# Mutating a helical minibinder against the ATP synthase epsilon chain

A lone tryptophan lies on a β-sheet face of the ATP synthase epsilon chain, with a leucine and a valine nearby and an arginine to one side. That face was the target of a 64-residue minibinder. Every structure and outcome described here came from prediction, and no binding was measured.

Target sequence: MINLKILLPSQVLMEEKVTKIIAEGAEGYFGLLPGHIDFTTALVPGLLLIFPGKGHEELLAIDQGMLVKRGPDVWISTRNAIRNADLGRAKYLIEEQFKTLDDREKMARSAAAKLEADIIRRFMEMKKHG

Starting binder: DDEVYAIIAQAFFLARDLSPKNRPELTDKVLDLYDKYEENPSEESKKEFIKDVQELIDEYAKLQ

The predicted pose of the binder on its target:
């Protein structure tokens, strides 16, 4: 089992035991199992998929960050993360955080962009209130 | 402890900006200090941990 901790700047988002992690580094997505050698790598904004020992996998959208594996422990530090995202929402949120689109053009586009902004805003409000 | 995890996250973000060779050096040192703190947690060992990690942050920030 992997002891996973996900850290945001002001809180611990998650502490769970998992059997597998899939994350995105600079060279693409990679999988991480308990027996993997120790290493440290930068994460790019992307999907994070975690596999608990019991129950269903969970999909997160994460921002740029850092992954550190040391023995059974995996630490992820990221600027932002959103839990319990479905695949479509996660991919859309990542595109909105990555892209350097003009905010005025984005705001003029659709209700979907407004929904994503509301999700991000709610996540930011959780960080403020601790 | 929130304060302990906050300075770990700060150090890891600094490490992200370092070369791939220097990243594990900083993160390993931080986690070694965390392990020492976790073996015998107290207000004194917490203050020592924070002080020691801050010194690492200051040291490695000069390498950028």
């Amino acid at each position: 089992m992997i002891n996973l901790k996900i850290l945001l700047p002001s809180q611990v988002l998650m502490e769970e035991k998992v059997t597998k992690i899939i994350a995105e580094g600079a060279e693409g997505y990679f999988g991480l199992l308990p027996g993997h050698i120790d290493f440290t790598t930068a994460l790019v904004p992307g999907l994070l998929l975690i596999f608990p020992g019991k129950g269903h996998e969970e999909l997160l959208a994460i921002d740029q960050g850092m992954l550190v594996k040391r023995g059974p422990d995996v630490w992820i530090s990221t600027r932002n993360a959103i839990r319990n995202a479905d695949l479509g929402r996660a991919k859309y949120l990542i595109e909105e955080q990555f892209k350097t689109l003009d905010d005025r053009e984005k705001m003029a586009r659709s209700a979907a962009a407004k929904l994503e902004a509301d999700i991000i805003r709610r996540f930011m409000e959780m960080k403020k209130h601790g | 402890d929130d304060e302990v995890y906050a300075i770990i996250a700060q150090a890891f973000f600094l490490a992200r900006d370092l070369s791939p060779k220097n990243r594990p050096e900083l993160t390993d040192k931080v986690l070694d200090l965390y392990d020492k703190y976790e073996e015998n947690p107290s207000e004194e060992s917490k203050k020592e941990f924070i002080k020691d990690v801050q010194e690492l942050i200051d040291e490695y920030a000069k390498l950028q």

From the binder's first helix, Y5, I8 and F12 gathered around target W75, while R16 reached the backbone of target L43 and G65. From the second, L31 and Y34 also met W75, and D32 and D35 formed salt bridges with target R70. Each variant was made from, and compared with, the best design so far, called the working design.

## I8L

The I8L variant was far inferior by the score. In the first helix, I8 had rested against target L7 and W75; with leucine, the binder could not be placed reliably. The two side chains are the same size but branch at different carbons, so shape probably mattered here.

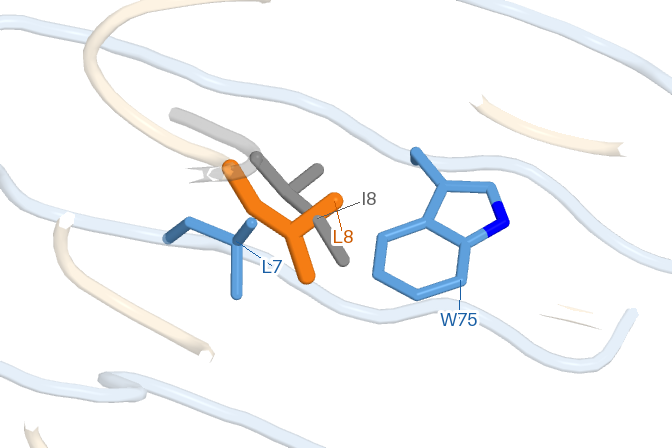
I8L laid onto the earlier pose, with the old side chain in gray, the new one in orange and target L7 and W75 in blue. These views use one predicted model apiece and draw its polar contacts as dashes; the text follows the consensus of the predictions, so the two can differ.

## L31Y

Mutating the second helix with L31Y gave a far inferior score. Leucine had lain against target R70 and W75, and the variant had no dependable predicted pose. A rigid ring with a polar tip may have been too much for that space.

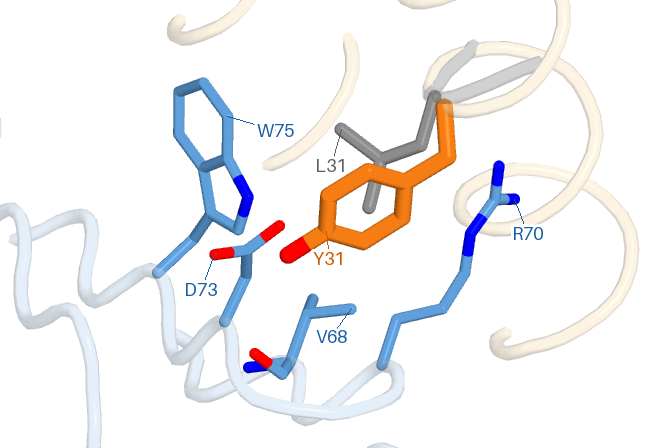
L31Y laid onto the earlier pose, beside target V68, R70, D73 and W75.

## Y5W and I8W

Together, Y5W and I8W scored as far inferior. Binder Y5 had covered target K5, L7, V12 and W75, with I8 alongside, and the double mutant's placement was uncertain. Two indole rings may have crowded the patch, though neither mutation was tested alone.

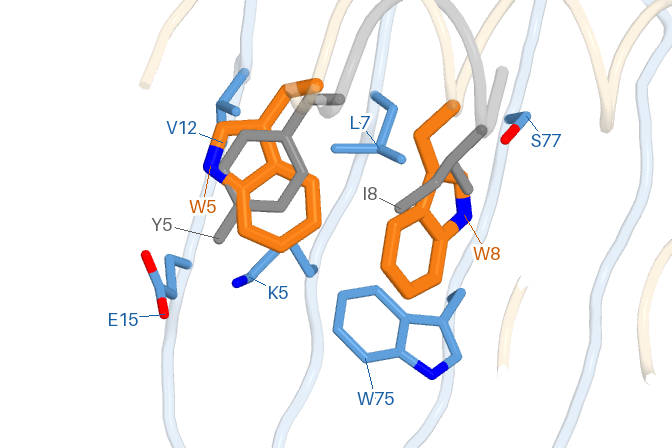
Y5W and I8W with target K5, L7, V12, E15, W75 and S77.

## A9S

A9S proved far superior by the score and entered the working design. Serine kept alanine's contact from the first helix to target L7 and added a hydrogen bond to target S77. Supplying a polar partner with very little extra bulk plausibly explained the gain.

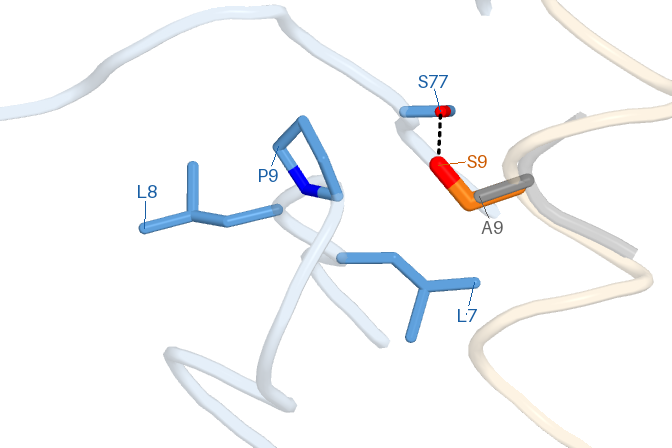
A9S near target L7, L8, P9 and S77.

## R16N

With R16N, the score was inferior. Arginine had stretched along target A42, Q64, G65 and M66, hydrogen bonding to Q64 and the backbone of L43 and G65. Asparagine retained only the A42 and M66 contacts and the G65 bond. Binder R23 gained contact with target T40, apparently too little to offset the shorter reach.

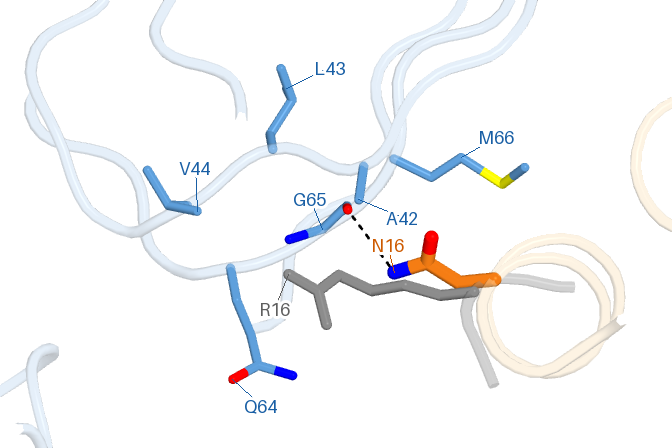
R16N among target A42, L43, V44, Q64, G65 and M66.

## D28Y

D28Y left the score about level and was not kept. In the working design, this second-helix aspartate made a salt bridge and a backbone hydrogen bond with target R70. Tyrosine instead lay against target T40, V68 and R70 and bonded to the backbone of F39 and K69, seemingly an even trade.

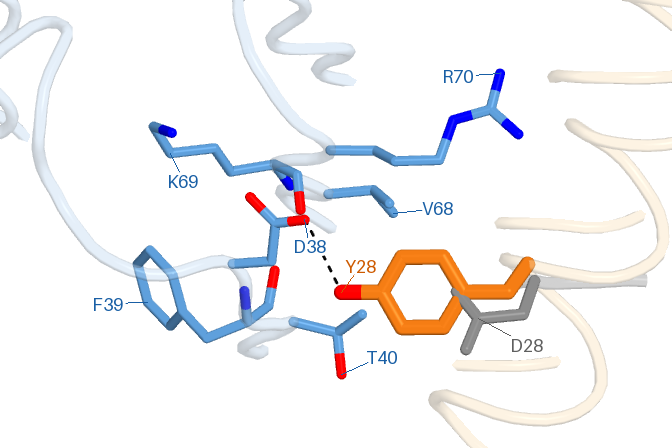
D28Y with target F39, T40, V68, K69 and R70.

## D35F

By the score, D35F was far inferior. The salt bridge to target R70 disappeared, and phenylalanine only grazed R70 and D73. Binder T27 also lost its hydrogen bond to target T40. Unlike tyrosine at position 28, this ring appeared to offer little in return for the lost charge.

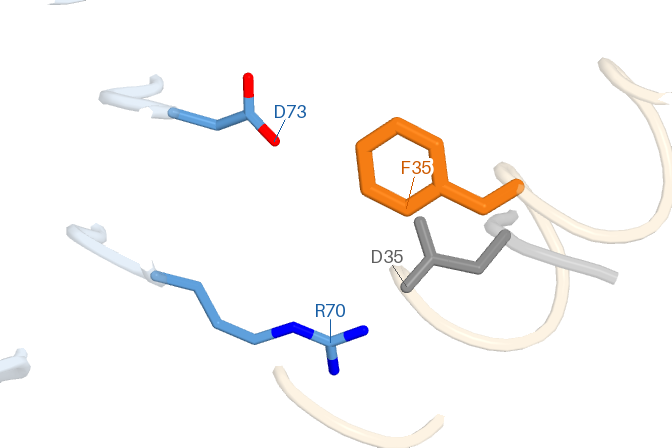
D35F beside target R70 and D73.

## T27V

The T27V variant scored on a par with the working design, so threonine stayed. Similarly shaped but lacking a hydroxyl, valine kept the contact with target V68 and replaced the hydrogen bond to target T40 with nonpolar contact. Neighboring binder D28 lost its salt bridge, which suggested that neither polar interaction was essential.

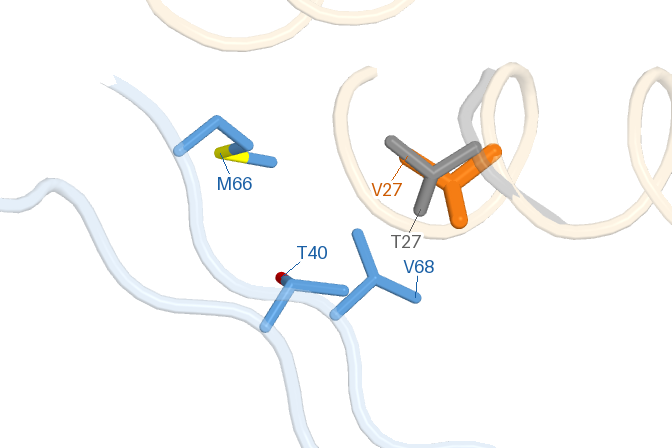
T27V near target T40, M66 and V68.

## F13K

F13K was superior by the score and was carried forward with A9S. From the first helix, phenylalanine had touched target S77, T78 and R79, whereas lysine found no lasting partner, and binder R16 lost its bond to target Q64. The contacts did not explain this improvement.

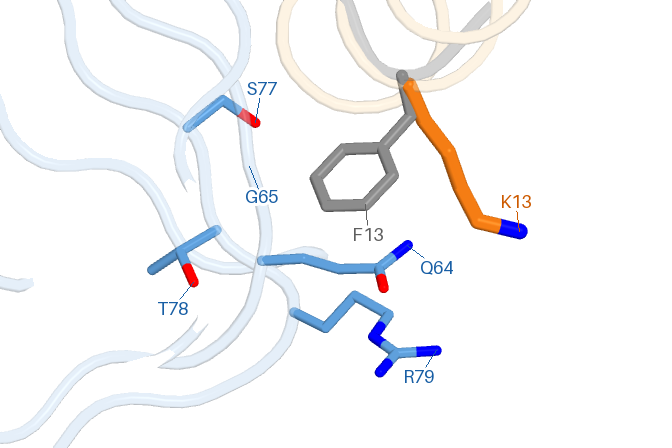
F13K with target Q64, G65, S77, T78 and R79.

## A6L

A6L produced an inferior score. Alanine and leucine alike only brushed P9 in a target loop, and binder Y5 gained a hydrogen bond to target E15. The added hydrophobic bulk found no real packing, but the cause of the decline remained unclear.

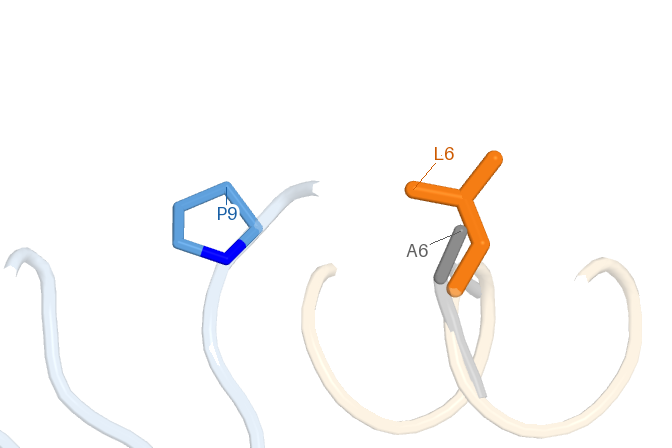
A6L next to target P9.

## R16N with K13 in place

Repeated on the design carrying K13, R16N was far inferior by the score. Asparagine held on to target M66 and the G65 backbone but gave up A42, Q64 and the L43 backbone bond. Binder R23 again picked up target T40. The result strengthened the inference that this spot suited arginine's length.

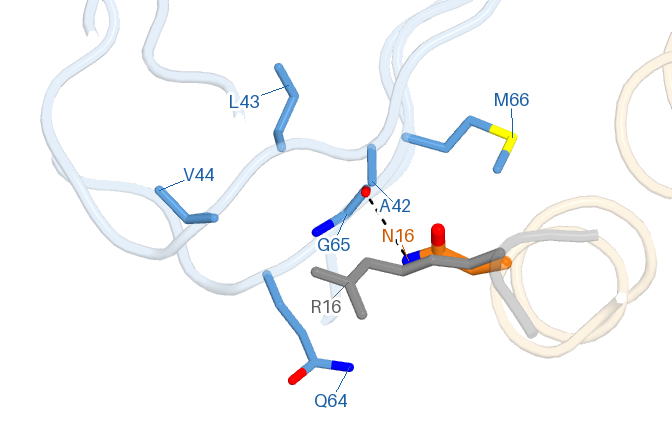
R16N with target A42, L43, Q64, G65 and M66.

## A6L and R16N

Combining A6L with R16N made a variant that scored as far inferior. Binder L6 still hardly reached target P9, N16 lacked arginine's contacts with target L43 and Q64, and binder D28 lost its salt bridge to R70. Each mutation had been unfavorable alone, and neither rescued the other.

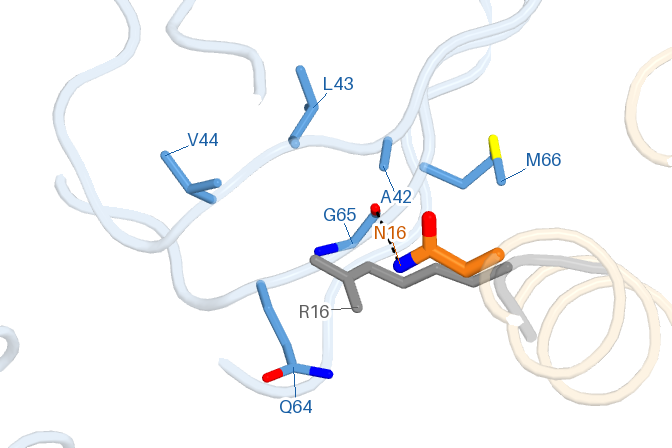
R16N in the double mutant, beside target A42, L43, Q64, G65 and M66.

## K13M and Y60F

The pair K13M and Y60F earned a superior score, and both joined the working design. Where lysine had made no stable contact, methionine settled against target G65, S77 and T78. Position 60, in the third helix, had no steady hold on the target with either residue. Methionine's flexible, nonpolar chain was a plausible source of the gain, but the two effects were not separated. Meanwhile, binder S9 lost its bond to target S77, so that bond was not a fixed feature, and binder L31 lost a contact with target V68.

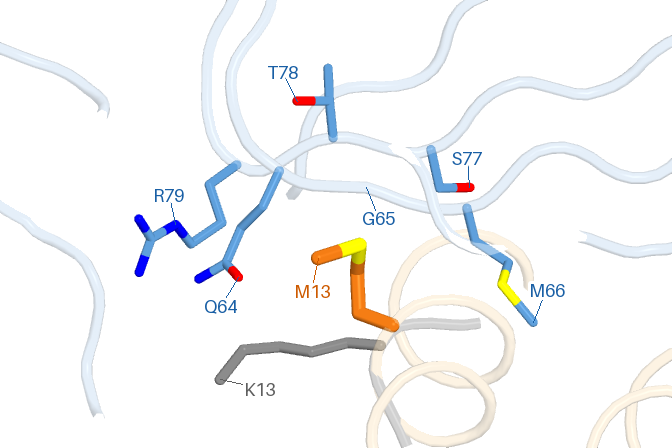
K13M among target Q64, G65, M66, S77, T78 and R79.

## A6S

The score was essentially unchanged by A6S, and alanine remained. Serine turned a glancing contact with target P9 into a hydrogen bond to its backbone. Such a bond at the rim of an interface competes with water, which may be why it added so little.

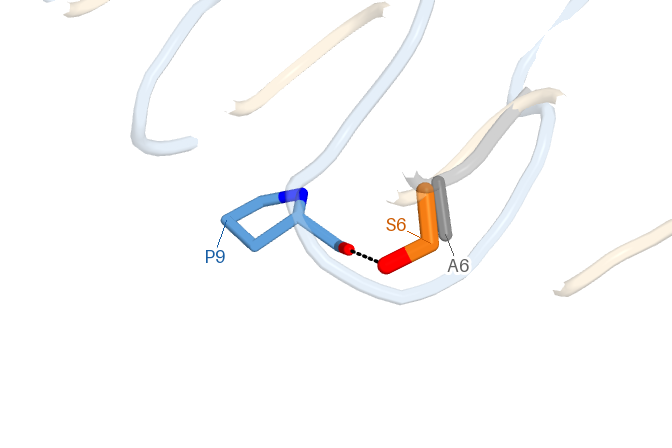
A6S next to target P9.

## M13H and L31M

M13H with L31M came out inferior by the score. Histidine touched target R79 in place of G65, S77 and T78, while M31 kept leucine's contacts with target R70 and W75. Binder S9 gained a hydrogen bond to the target L8 backbone, and T27 gained a bond and packing with target T40. Lost packing at position 13 may have outweighed these, but either mutation could have been responsible.

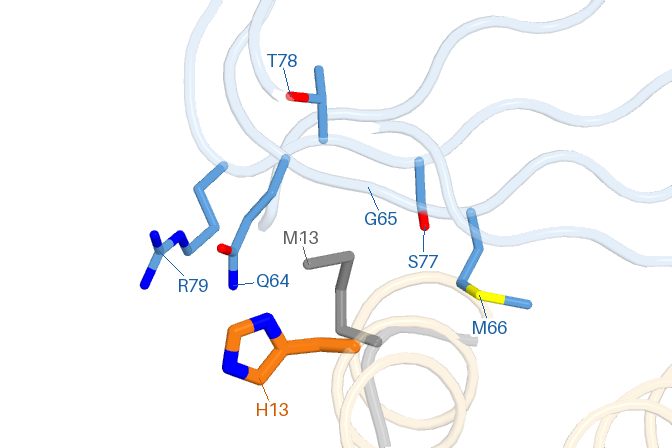
M13H with target G65, S77, T78 and R79.

## D28Y with M13 and F60 in place

In this background, D28Y again scored about even and was not adopted. Tyrosine exchanged aspartate's polar links to target R70 for contact with T40, V68 and R70 and bonds to the F39 and K69 backbone. Two quite different chemistries seemed to serve similarly here.

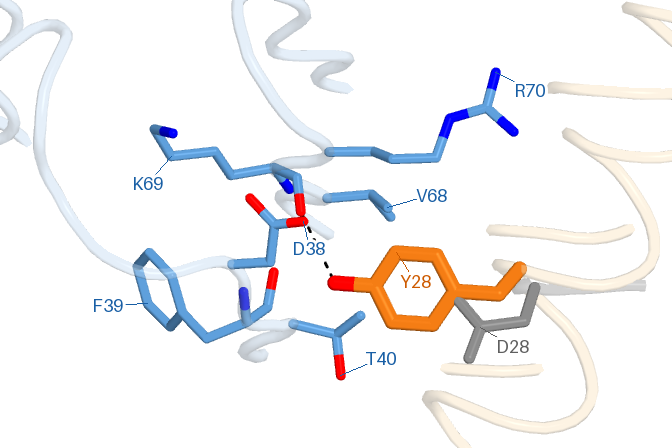
D28Y beside target F39, T40, V68, K69 and R70.

## The resulting design

The best design carried A9S, F13M (by way of lysine) and Y60F, and was far superior to the start by the score, with a confidently predicted interface.

Final binder: DDEVYAIISQAFMLARDLSPKNRPELTDKVLDLYDKYEENPSEESKKEFIKDVQELIDEFAKLQ

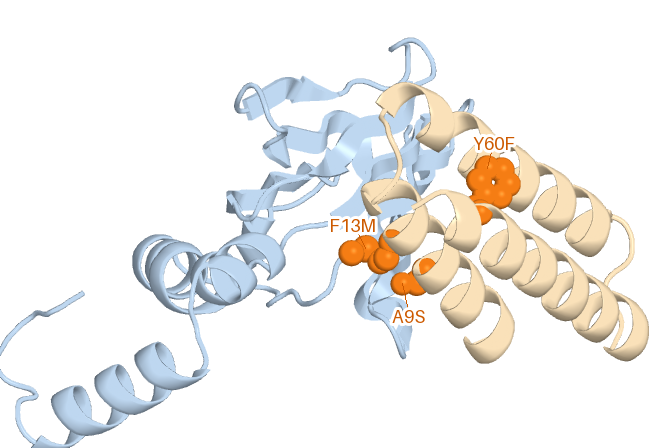
The whole final complex, with the target in pale blue, the binder in pale orange and the side chains changed from the start as orange spheres.

## What this target wants from a binder

The predictions favored a closely fitted hydrophobic cluster around target W75 and L7, built from binder Y5, I8, F12, L31 and Y34, although F12 and Y34 were never varied. On its flanks, they favored arginine at position 16, long enough to reach the target backbone at both L43 and G65, and aspartate at 35, which joined the untested D32 in pairing with target R70.

A small hydroxyl side chain at position 9 gave the clearest single gain. At 13, flexible lysine was preferred to phenylalanine, and methionine did better still when accompanied by F60. Position 27 tolerated valine, 28 tolerated tyrosine, and 6 did best with a small residue.

The predictions argued against changing the branching at position 8, placing tryptophans at both 5 and 8, putting tyrosine at 31 or leucine at 6, shortening R16 to asparagine, and trading the charge at 35 for phenylalanine. Extra contacts alone were an unreliable guide to better predicted binding.